The target is a virulence factor domain-containing protein from Alphaproteobacteria: MAKLSVLYWRDIPTLVEGRDKDGVKKVELSKRFSELVDMIAMQKGLVGTDQYLQNWKRKRLPDSDFSASQSVHDLVQEFEERYEKIRNDALTSLE

The starting binder is a 91-residue minibinder: MEEKREEIKELIKEFVEKNLDEKDLKIVIEMFEAYWSKYFGKGSKNPEAIKFFIYEFANEFLSLYVFHPKPDSELKDFHKFMIKIKKILEQ

Backbone model:
Amino acid sequence: MAKLSVLYWRDIPTLVEGRDKDGVKKVELSKRFSELVDMIAMQKGLVGTDQYLQNWKRKRLPDSDFSASQSVHDLVQEFEERYEKIRNDALTSLE
Amino acid sequence: MEEKREEIKELIKEFVEKNLDEKDLKIVIEMFEAYWSKYFGKGSKNPEAIKFFIYEFANEFLSLYVFHPKPDSELKDFHKFMIKIKKILEQ
Repeated sequence: MAKLSVLYWRDIPTLVEGRDKDGVKKVELSKRFSELVDMIAMQKGLVGTDQYLQNWKRKRLPDSDFSASQSVHDLVQEFEERYEKIRNDALTSLE
Repeated sequence: MEEKREEIKELIKEFVEKNLDEKDLKIVIEMFEAYWSKYFGKGSKNPEAIKFFIYEFANEFLSLYVFHPKPDSELKDFHKFMIKIKKILEQ
């Protein structure tokens, strides 16, 4: 049984965490996700604001019956495959 | 400004003691001093220095923080900590 969480800035994931009986597994997504956060924050004038800071949120996902390591790996792969949709959704919200 | 620097370092020590591993304190202080020198050091003329200091320090500290938090640490505590630093700088 693995407990899963994701670090988001708004709707952009940046890090995946899994925790089970054997320990903790954390994986940062590729740099393009944090670069996307930076781009949106700059365009919206959020750099250095309280609002920028408060948009960082950790969201818990449903528990997984797989190990933390396997569950984190699968989730990271899913986010990496969905990067273009995540980017397009984030950019559409700027309109 | 030197008084604010020391006040902020005390907040960093308190936050690390409660939320991180004690050995991370040296890393966080070095990080703070690097960005402090960049934005508030001699010859610095950035009129938005506070804004960019907060942004860059928060981003790099958050990267460290998410790998080493104590089990009962909450991200909202990191928010409050950073906002407190910002308020000190803006006084």

The target's site combines strands bearing Leu7, Leu15, Lys26, Glu28 and Trp56 with a region of helices and loops bearing Asp38, Val47, Asp50, Tyr52 and Leu53. The binder meets it with helices 3 and 4 and their connecting loop. All structures and binding outcomes here are computed, and none comes from an assay. Each design makes replacements in the best binder so far, called the parent sequence.

The first design is L62I+V66S. In helix 3, Leu62 rests on target Trp56, while Val66 touches target Leu15 and makes a backbone hydrogen bond to Lys26. In silico, the pair should leave affinity about unchanged, and it is not kept. Both new residues reach target Leu7 and Ile62 retains Trp56, so gains may balance losses.

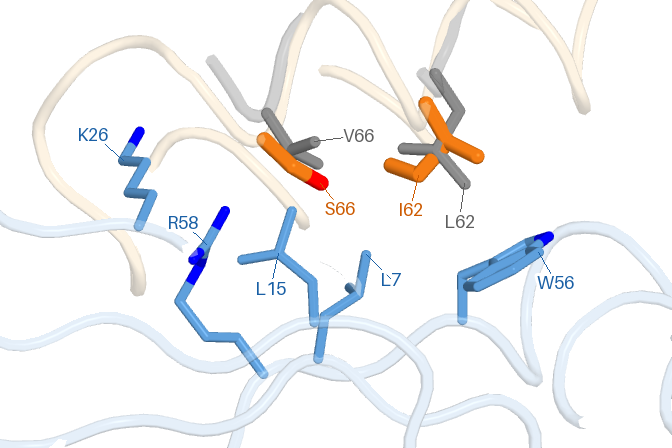
L62I+V66S, with old side chains in gray, new ones in orange, and target residues including Leu7 and Trp56 in blue. Here and below, any dashes link polar atoms that lie close in one sampled model; the text follows the consensus of the predictions, so the two can differ.

S63D+M82R replaces a helix 3 serine that grazes target Glu28 and a helix 4 methionine lying against target Leu53. All told, the variant is predicted to bind far more weakly. No reliable complex emerges. Repulsion from Glu28 or a charge against the nonpolar leucine could be responsible.

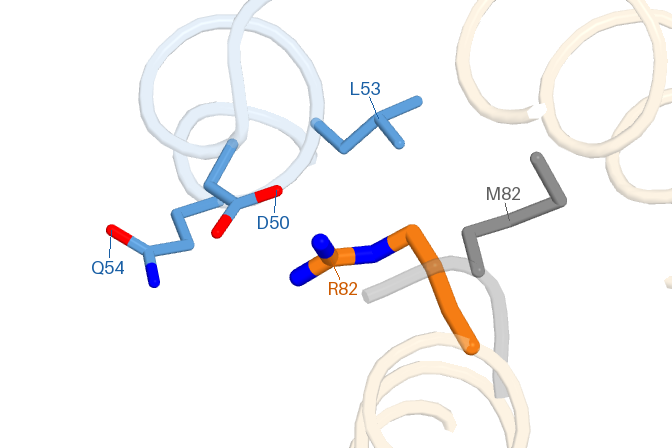
M82R beside target Asp50, Leu53 and Gln54.

N59D+I83K alters Asn59, which hydrogen-bonds from helix 3 to target Tyr52, and Ile83, which contacts target Asp50 and Gln54 from helix 4. With both in place, the target is expected to be engaged far worse than by the parent sequence. The binder's placement is uncertain, and this pair alone cannot apportion the loss.

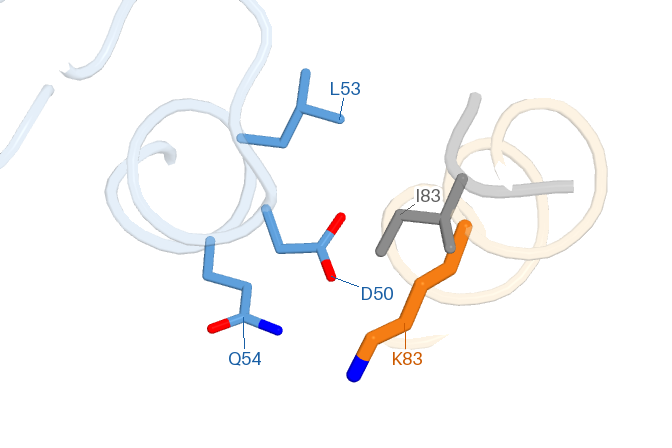
I83K beside target Asp50, Leu53 and Gln54.

N59D alone changes just the partner of target Tyr52. In silico, it should lower affinity sharply. Again no dependable pose results, so this replacement could account for the preceding loss. A carboxylate may be costly to desolvate here, or repelled by target Asp38.

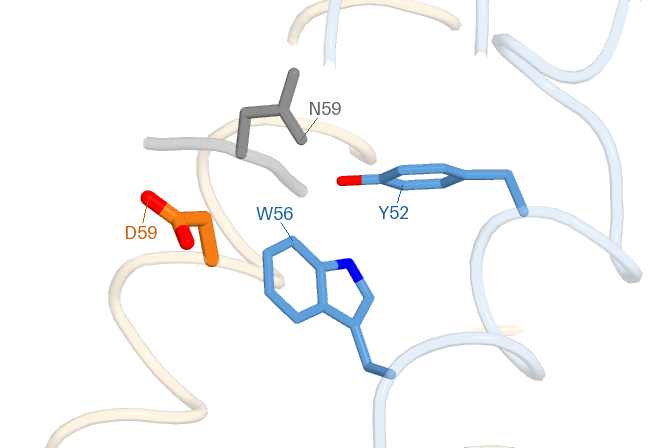
N59D with target Tyr52 and Trp56.

In I54M+L75I, the helix 3 isoleucine starts out brushing target Gly48 and Leu53, and the loop leucine leans on target Trp56 and Lys57. The variant is predicted to bind much more weakly. There is no trustworthy structure to explain why, though branching near the backbone at position 75 might spoil the fit.

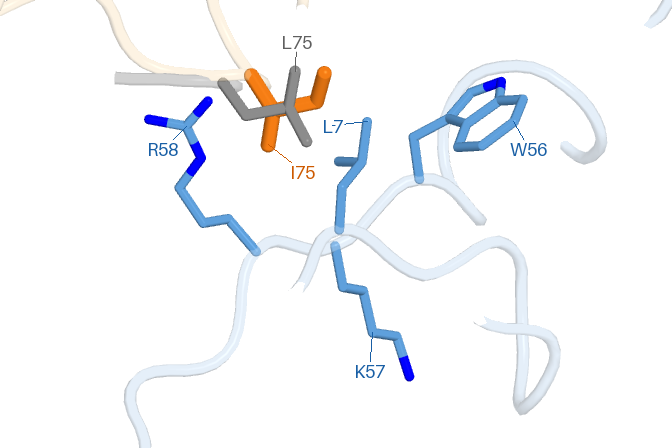
L75I with target Leu7, Trp56, Lys57 and Arg58.

F52I+L62F changes two helix 3 residues, which touch target Val47 and Trp56 respectively. With these in place, modelled binding is far worse than for the parent sequence. The binder finds no convincing position. Since position 62 accepted isoleucine alongside V66S, a ring may be too bulky there, but losing Phe52 could matter equally.

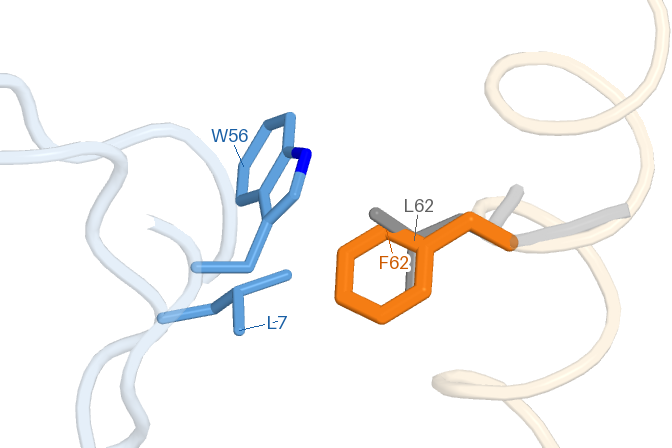
L62F with target Leu7 and Trp56.

N59W exchanges the amide bonded to target Tyr52 for an indole. In silico, this should lower affinity. Trp59 lies against target Ser34, Val37 and Trp56 but lacks the hydrogen bond, suggesting that extra surface does not compensate for losing a small, neutral, polar group.

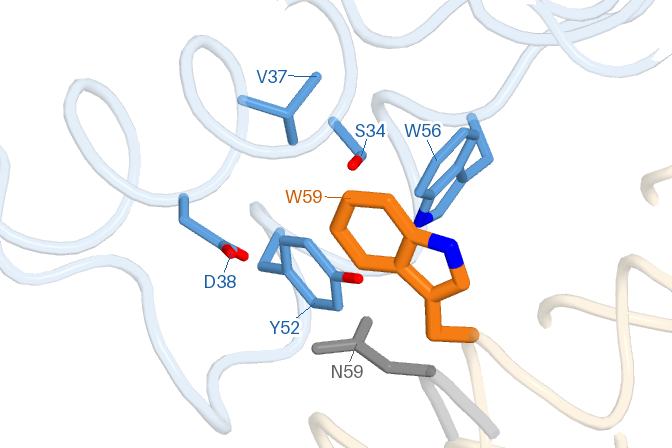
N59W among target Ser34, Val37, Tyr52 and Trp56.

F67K+M82F replaces Phe67, which spans target Leu15, Lys26 and Glu28 from helix 3, and Met82, the partner of target Leu53. Overall, the variant is predicted to bind more weakly. Lys67 forms a salt bridge with Glu28 but gives up the other contacts, and Phe82 scarcely reaches Leu53. Lost nonpolar packing probably outweighs the new charge pair.

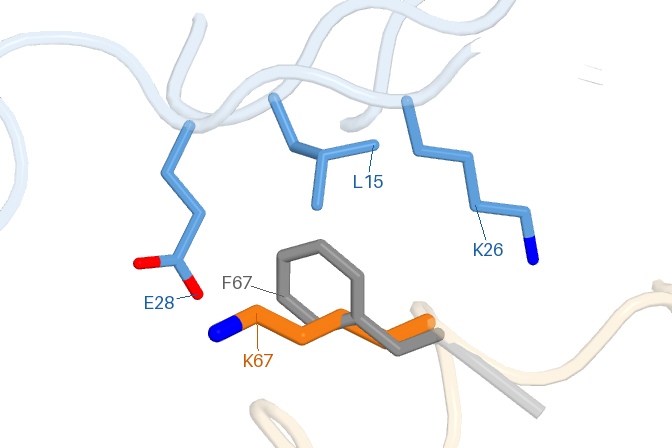
F67K with target Leu15, Lys26 and Glu28.

H79I+K87R lies in helix 4. His79 hydrogen-bonds to the backbone of target Leu53 and Trp56 and touches Gln54, whereas Lys87 has no regular partner. With both replacements, the target is expected to be engaged better, and this design becomes the parent sequence. Ile79 nestles against the same three residues, and Arg87 forms a salt bridge with target Asp50. Hydrophobic packing, arginine's longer reach or both may contribute.

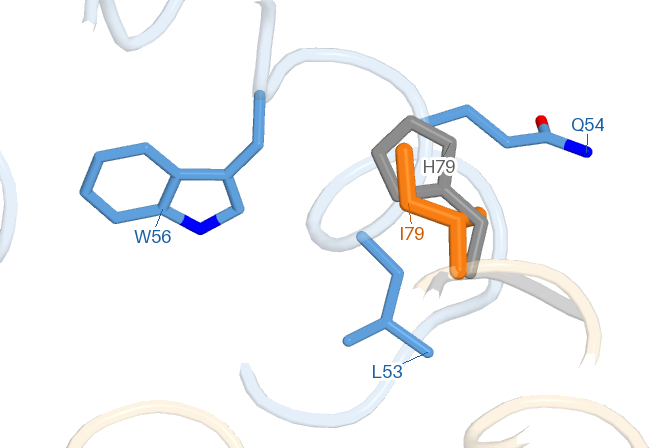
H79I with target Leu53, Gln54 and Trp56.

P71D replaces a loop proline that has no lasting target contact. In silico, it should reduce affinity. Asp71 only skims target Arg58, while binder Phe67 loses target Leu15 and Glu28. Proline's rigidity may help position neighboring residues in this sequence.

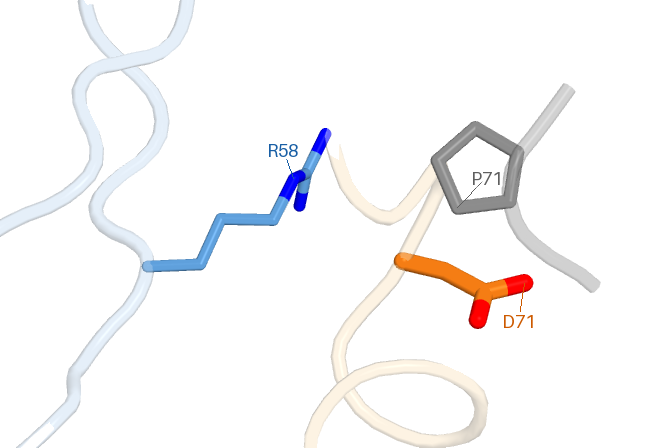
P71D near target Arg58, with the old binder overlaid on the new pose.

N59M+F67W changes the asparagine bonded to target Tyr52 and the ring covering target Leu15, Lys26 and Glu28. All told, predicted binding is far weaker. Met59 contacts target Val37 and Trp56 without the hydrogen bond, and Trp67 keeps only Leu15 and a backbone bond to Lys26. Either larger side chain may fit poorly.

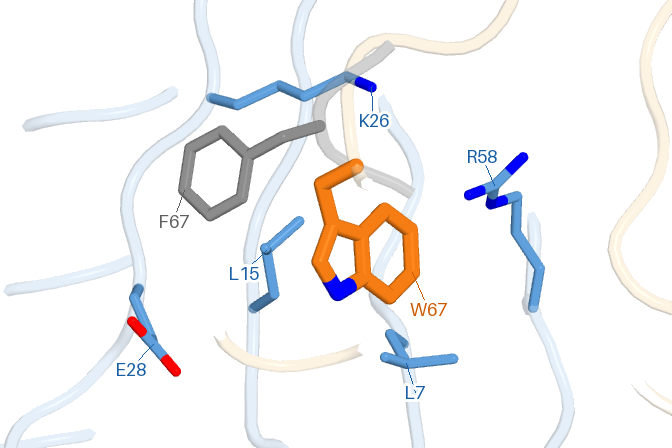
F67W among target residues including Leu15, Lys26 and Glu28.

S63H replaces a serine that now hydrogen-bonds to target Glu28. With histidine in place, the target is predicted to be engaged better, and the replacement is carried forward. His63 keeps the bond and also presses against the glutamate, so its ring plausibly adds contact area while satisfying a polar partner.

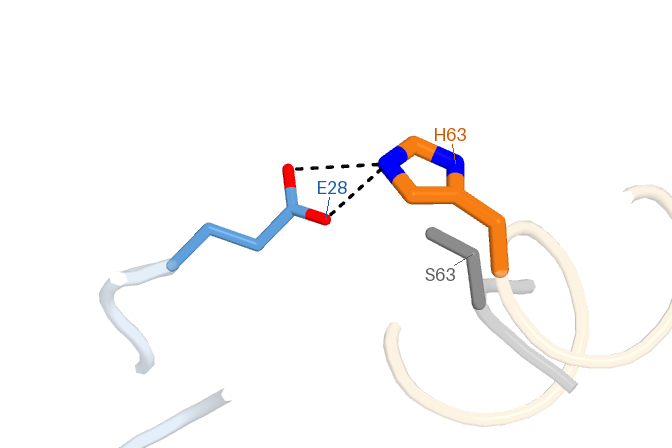
S63H beside target Glu28.

H63F+F67S replaces that histidine, the partner of target Glu28, and the phenylalanine on target Leu15, Lys26 and Glu28. In silico, the pair should lower affinity. Phe63 touches target Leu7, Leu15 and Glu28 but cannot supply the hydrogen bond, and Ser67 retains only Lys26. The relocated ring apparently does not repay these losses.

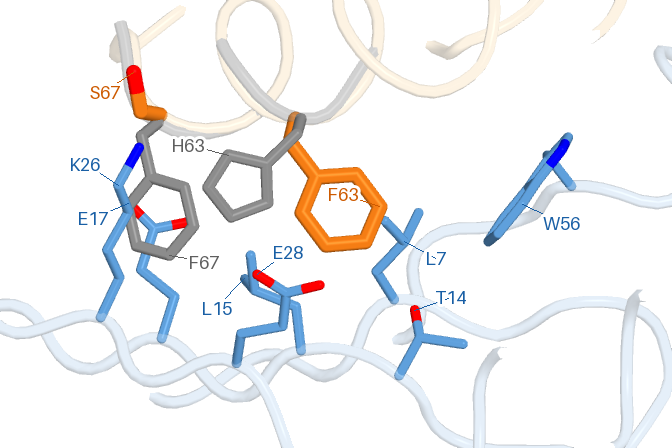
H63F+F67S near target Leu7, Leu15, Lys26 and Glu28, with the old binder overlaid on the new pose.

P71D+L75F changes the loop's unpartnered proline and its leucine on target Trp56 and Lys57. On balance, the variant is predicted to bind about equally well, so the parent sequence stands. Phe75 adds target Leu7 and Arg58, while binder Asn59 and His63 lose their hydrogen bonds to target Tyr52 and Glu28. The ring may offset a cost of P71D, although that cost appeared in an earlier parent.

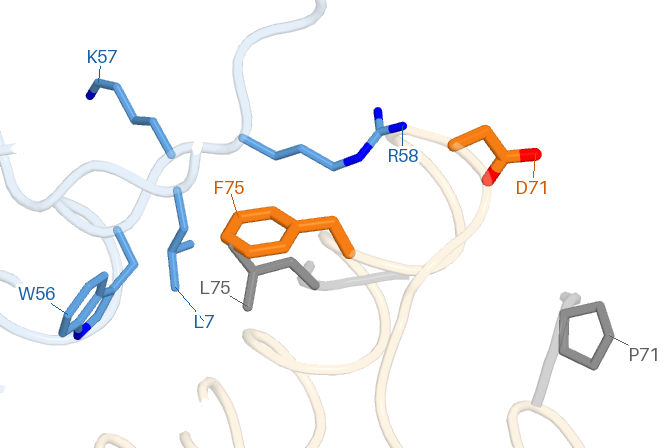
P71D+L75F with target Leu7, Trp56, Lys57 and Arg58.

Y55K+P69L replaces a helix 3 tyrosine, which hydrogen-bonds to target Asp38 and touches Val47 and Tyr52, and a loop proline just within reach of target Lys26. With both in place, modelled binding is stronger, giving a new parent sequence. Lys55 forms a salt bridge with Asp38 and still lies along Tyr52, while Leu69 makes a backbone hydrogen bond to target Arg58. Charge pairing or a freer loop could explain the gain, which comes despite lost hydrogen bonds to Tyr52 and Glu28.

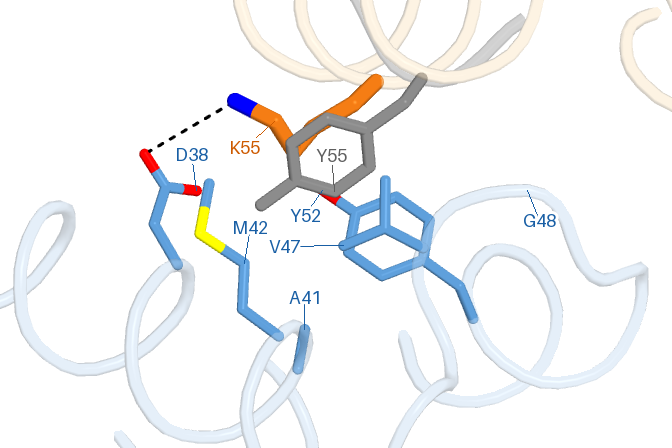
Y55K among target residues including Asp38, Val47 and Tyr52.

L69M+I79V alters the leucine bonded to target Arg58 and the isoleucine against target Leu53 and Gln54. In silico, affinity should fall steeply. Val79 keeps both partners, but binder positions 66 and 69 lose backbone bonds to Arg58, and those to target Lys26 shift from positions 63 and 64 to 66 and 67. Either replacement may have reseated the binder.

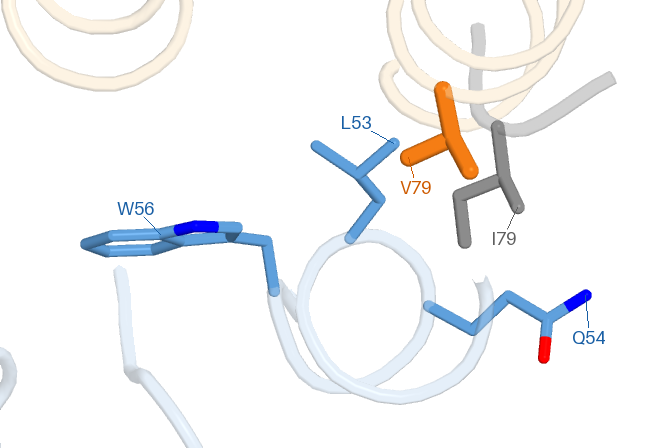
I79V with target Leu53, Gln54 and Trp56.

V66E+K70R replaces Val66, now against target Leu7 and backbone-bonded to Arg58, and a loop lysine that hardly meets Arg58. All told, the variant is predicted to bind more weakly. Glu66 pairs with target Arg19 but approaches the like-charged Glu17, and Arg70 makes a backbone bond to Arg58. Repulsion and lost packing may outweigh these additions.

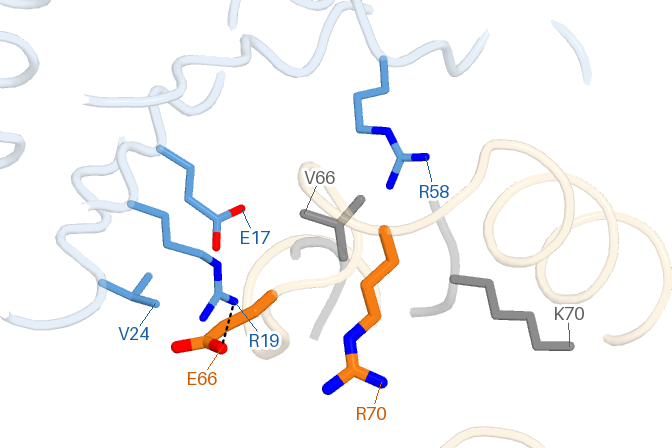
V66E+K70R near target Glu17, Arg19 and Arg58, with the old binder overlaid on the new pose.

The best design overall, Y55K+S63H+P69L+H79I+K87R, has a confidently modelled interface and is predicted to bind far better than the starting binder: MEEKREEIKELIKEFVEKNLDEKDLKIVIEMFEAYWSKYFGKGSKNPEAIKFFIKEFANEFLHLYVFHLKPDSELKDFIKFMIKIKRILEQ

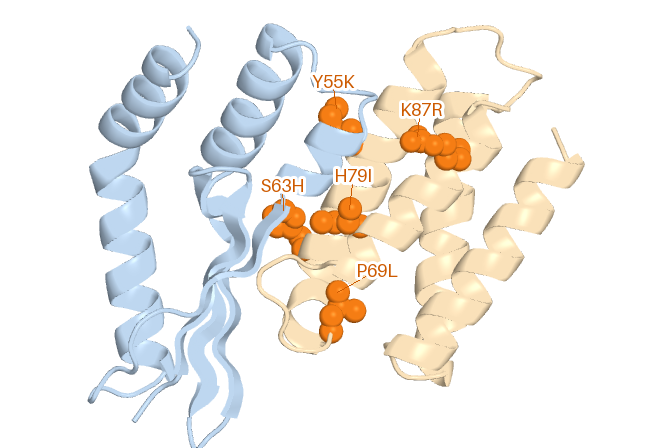
The final complex, with the target pale blue, the binder pale orange and the replaced side chains as orange spheres.

The predictions favor a nonpolar contact surface with positive charges facing the target's aspartates. Binder Leu62 and Leu75 cover target Trp56, and binder Ile54, Ile79 and Met82 gather around target Leu53. On the target's strands, the preferred binder residues are a compact Val66, an aromatic Phe67 and His63, whose polar ring packs broadly and finally hydrogen-bonds to target Thr14. Binder Lys55 pairs with target Asp38, and binder Lys86 and Arg87 with target Asp50. Backbone bonds to target Lys26 and Arg58, including one from binder Leu69, complete the interface. Of the retained replacements, only S63H is tested alone.

The predictions disfavor acidic or bulky residues at binder position 59, even though Asn59 ends without its original hydrogen bond, and they disfavor P71D on its own. Paired replacements suggest, less firmly, avoiding acids at positions 63 and 66, a ring at 62, a smaller residue at 79, and the loss of Phe67 or Met82.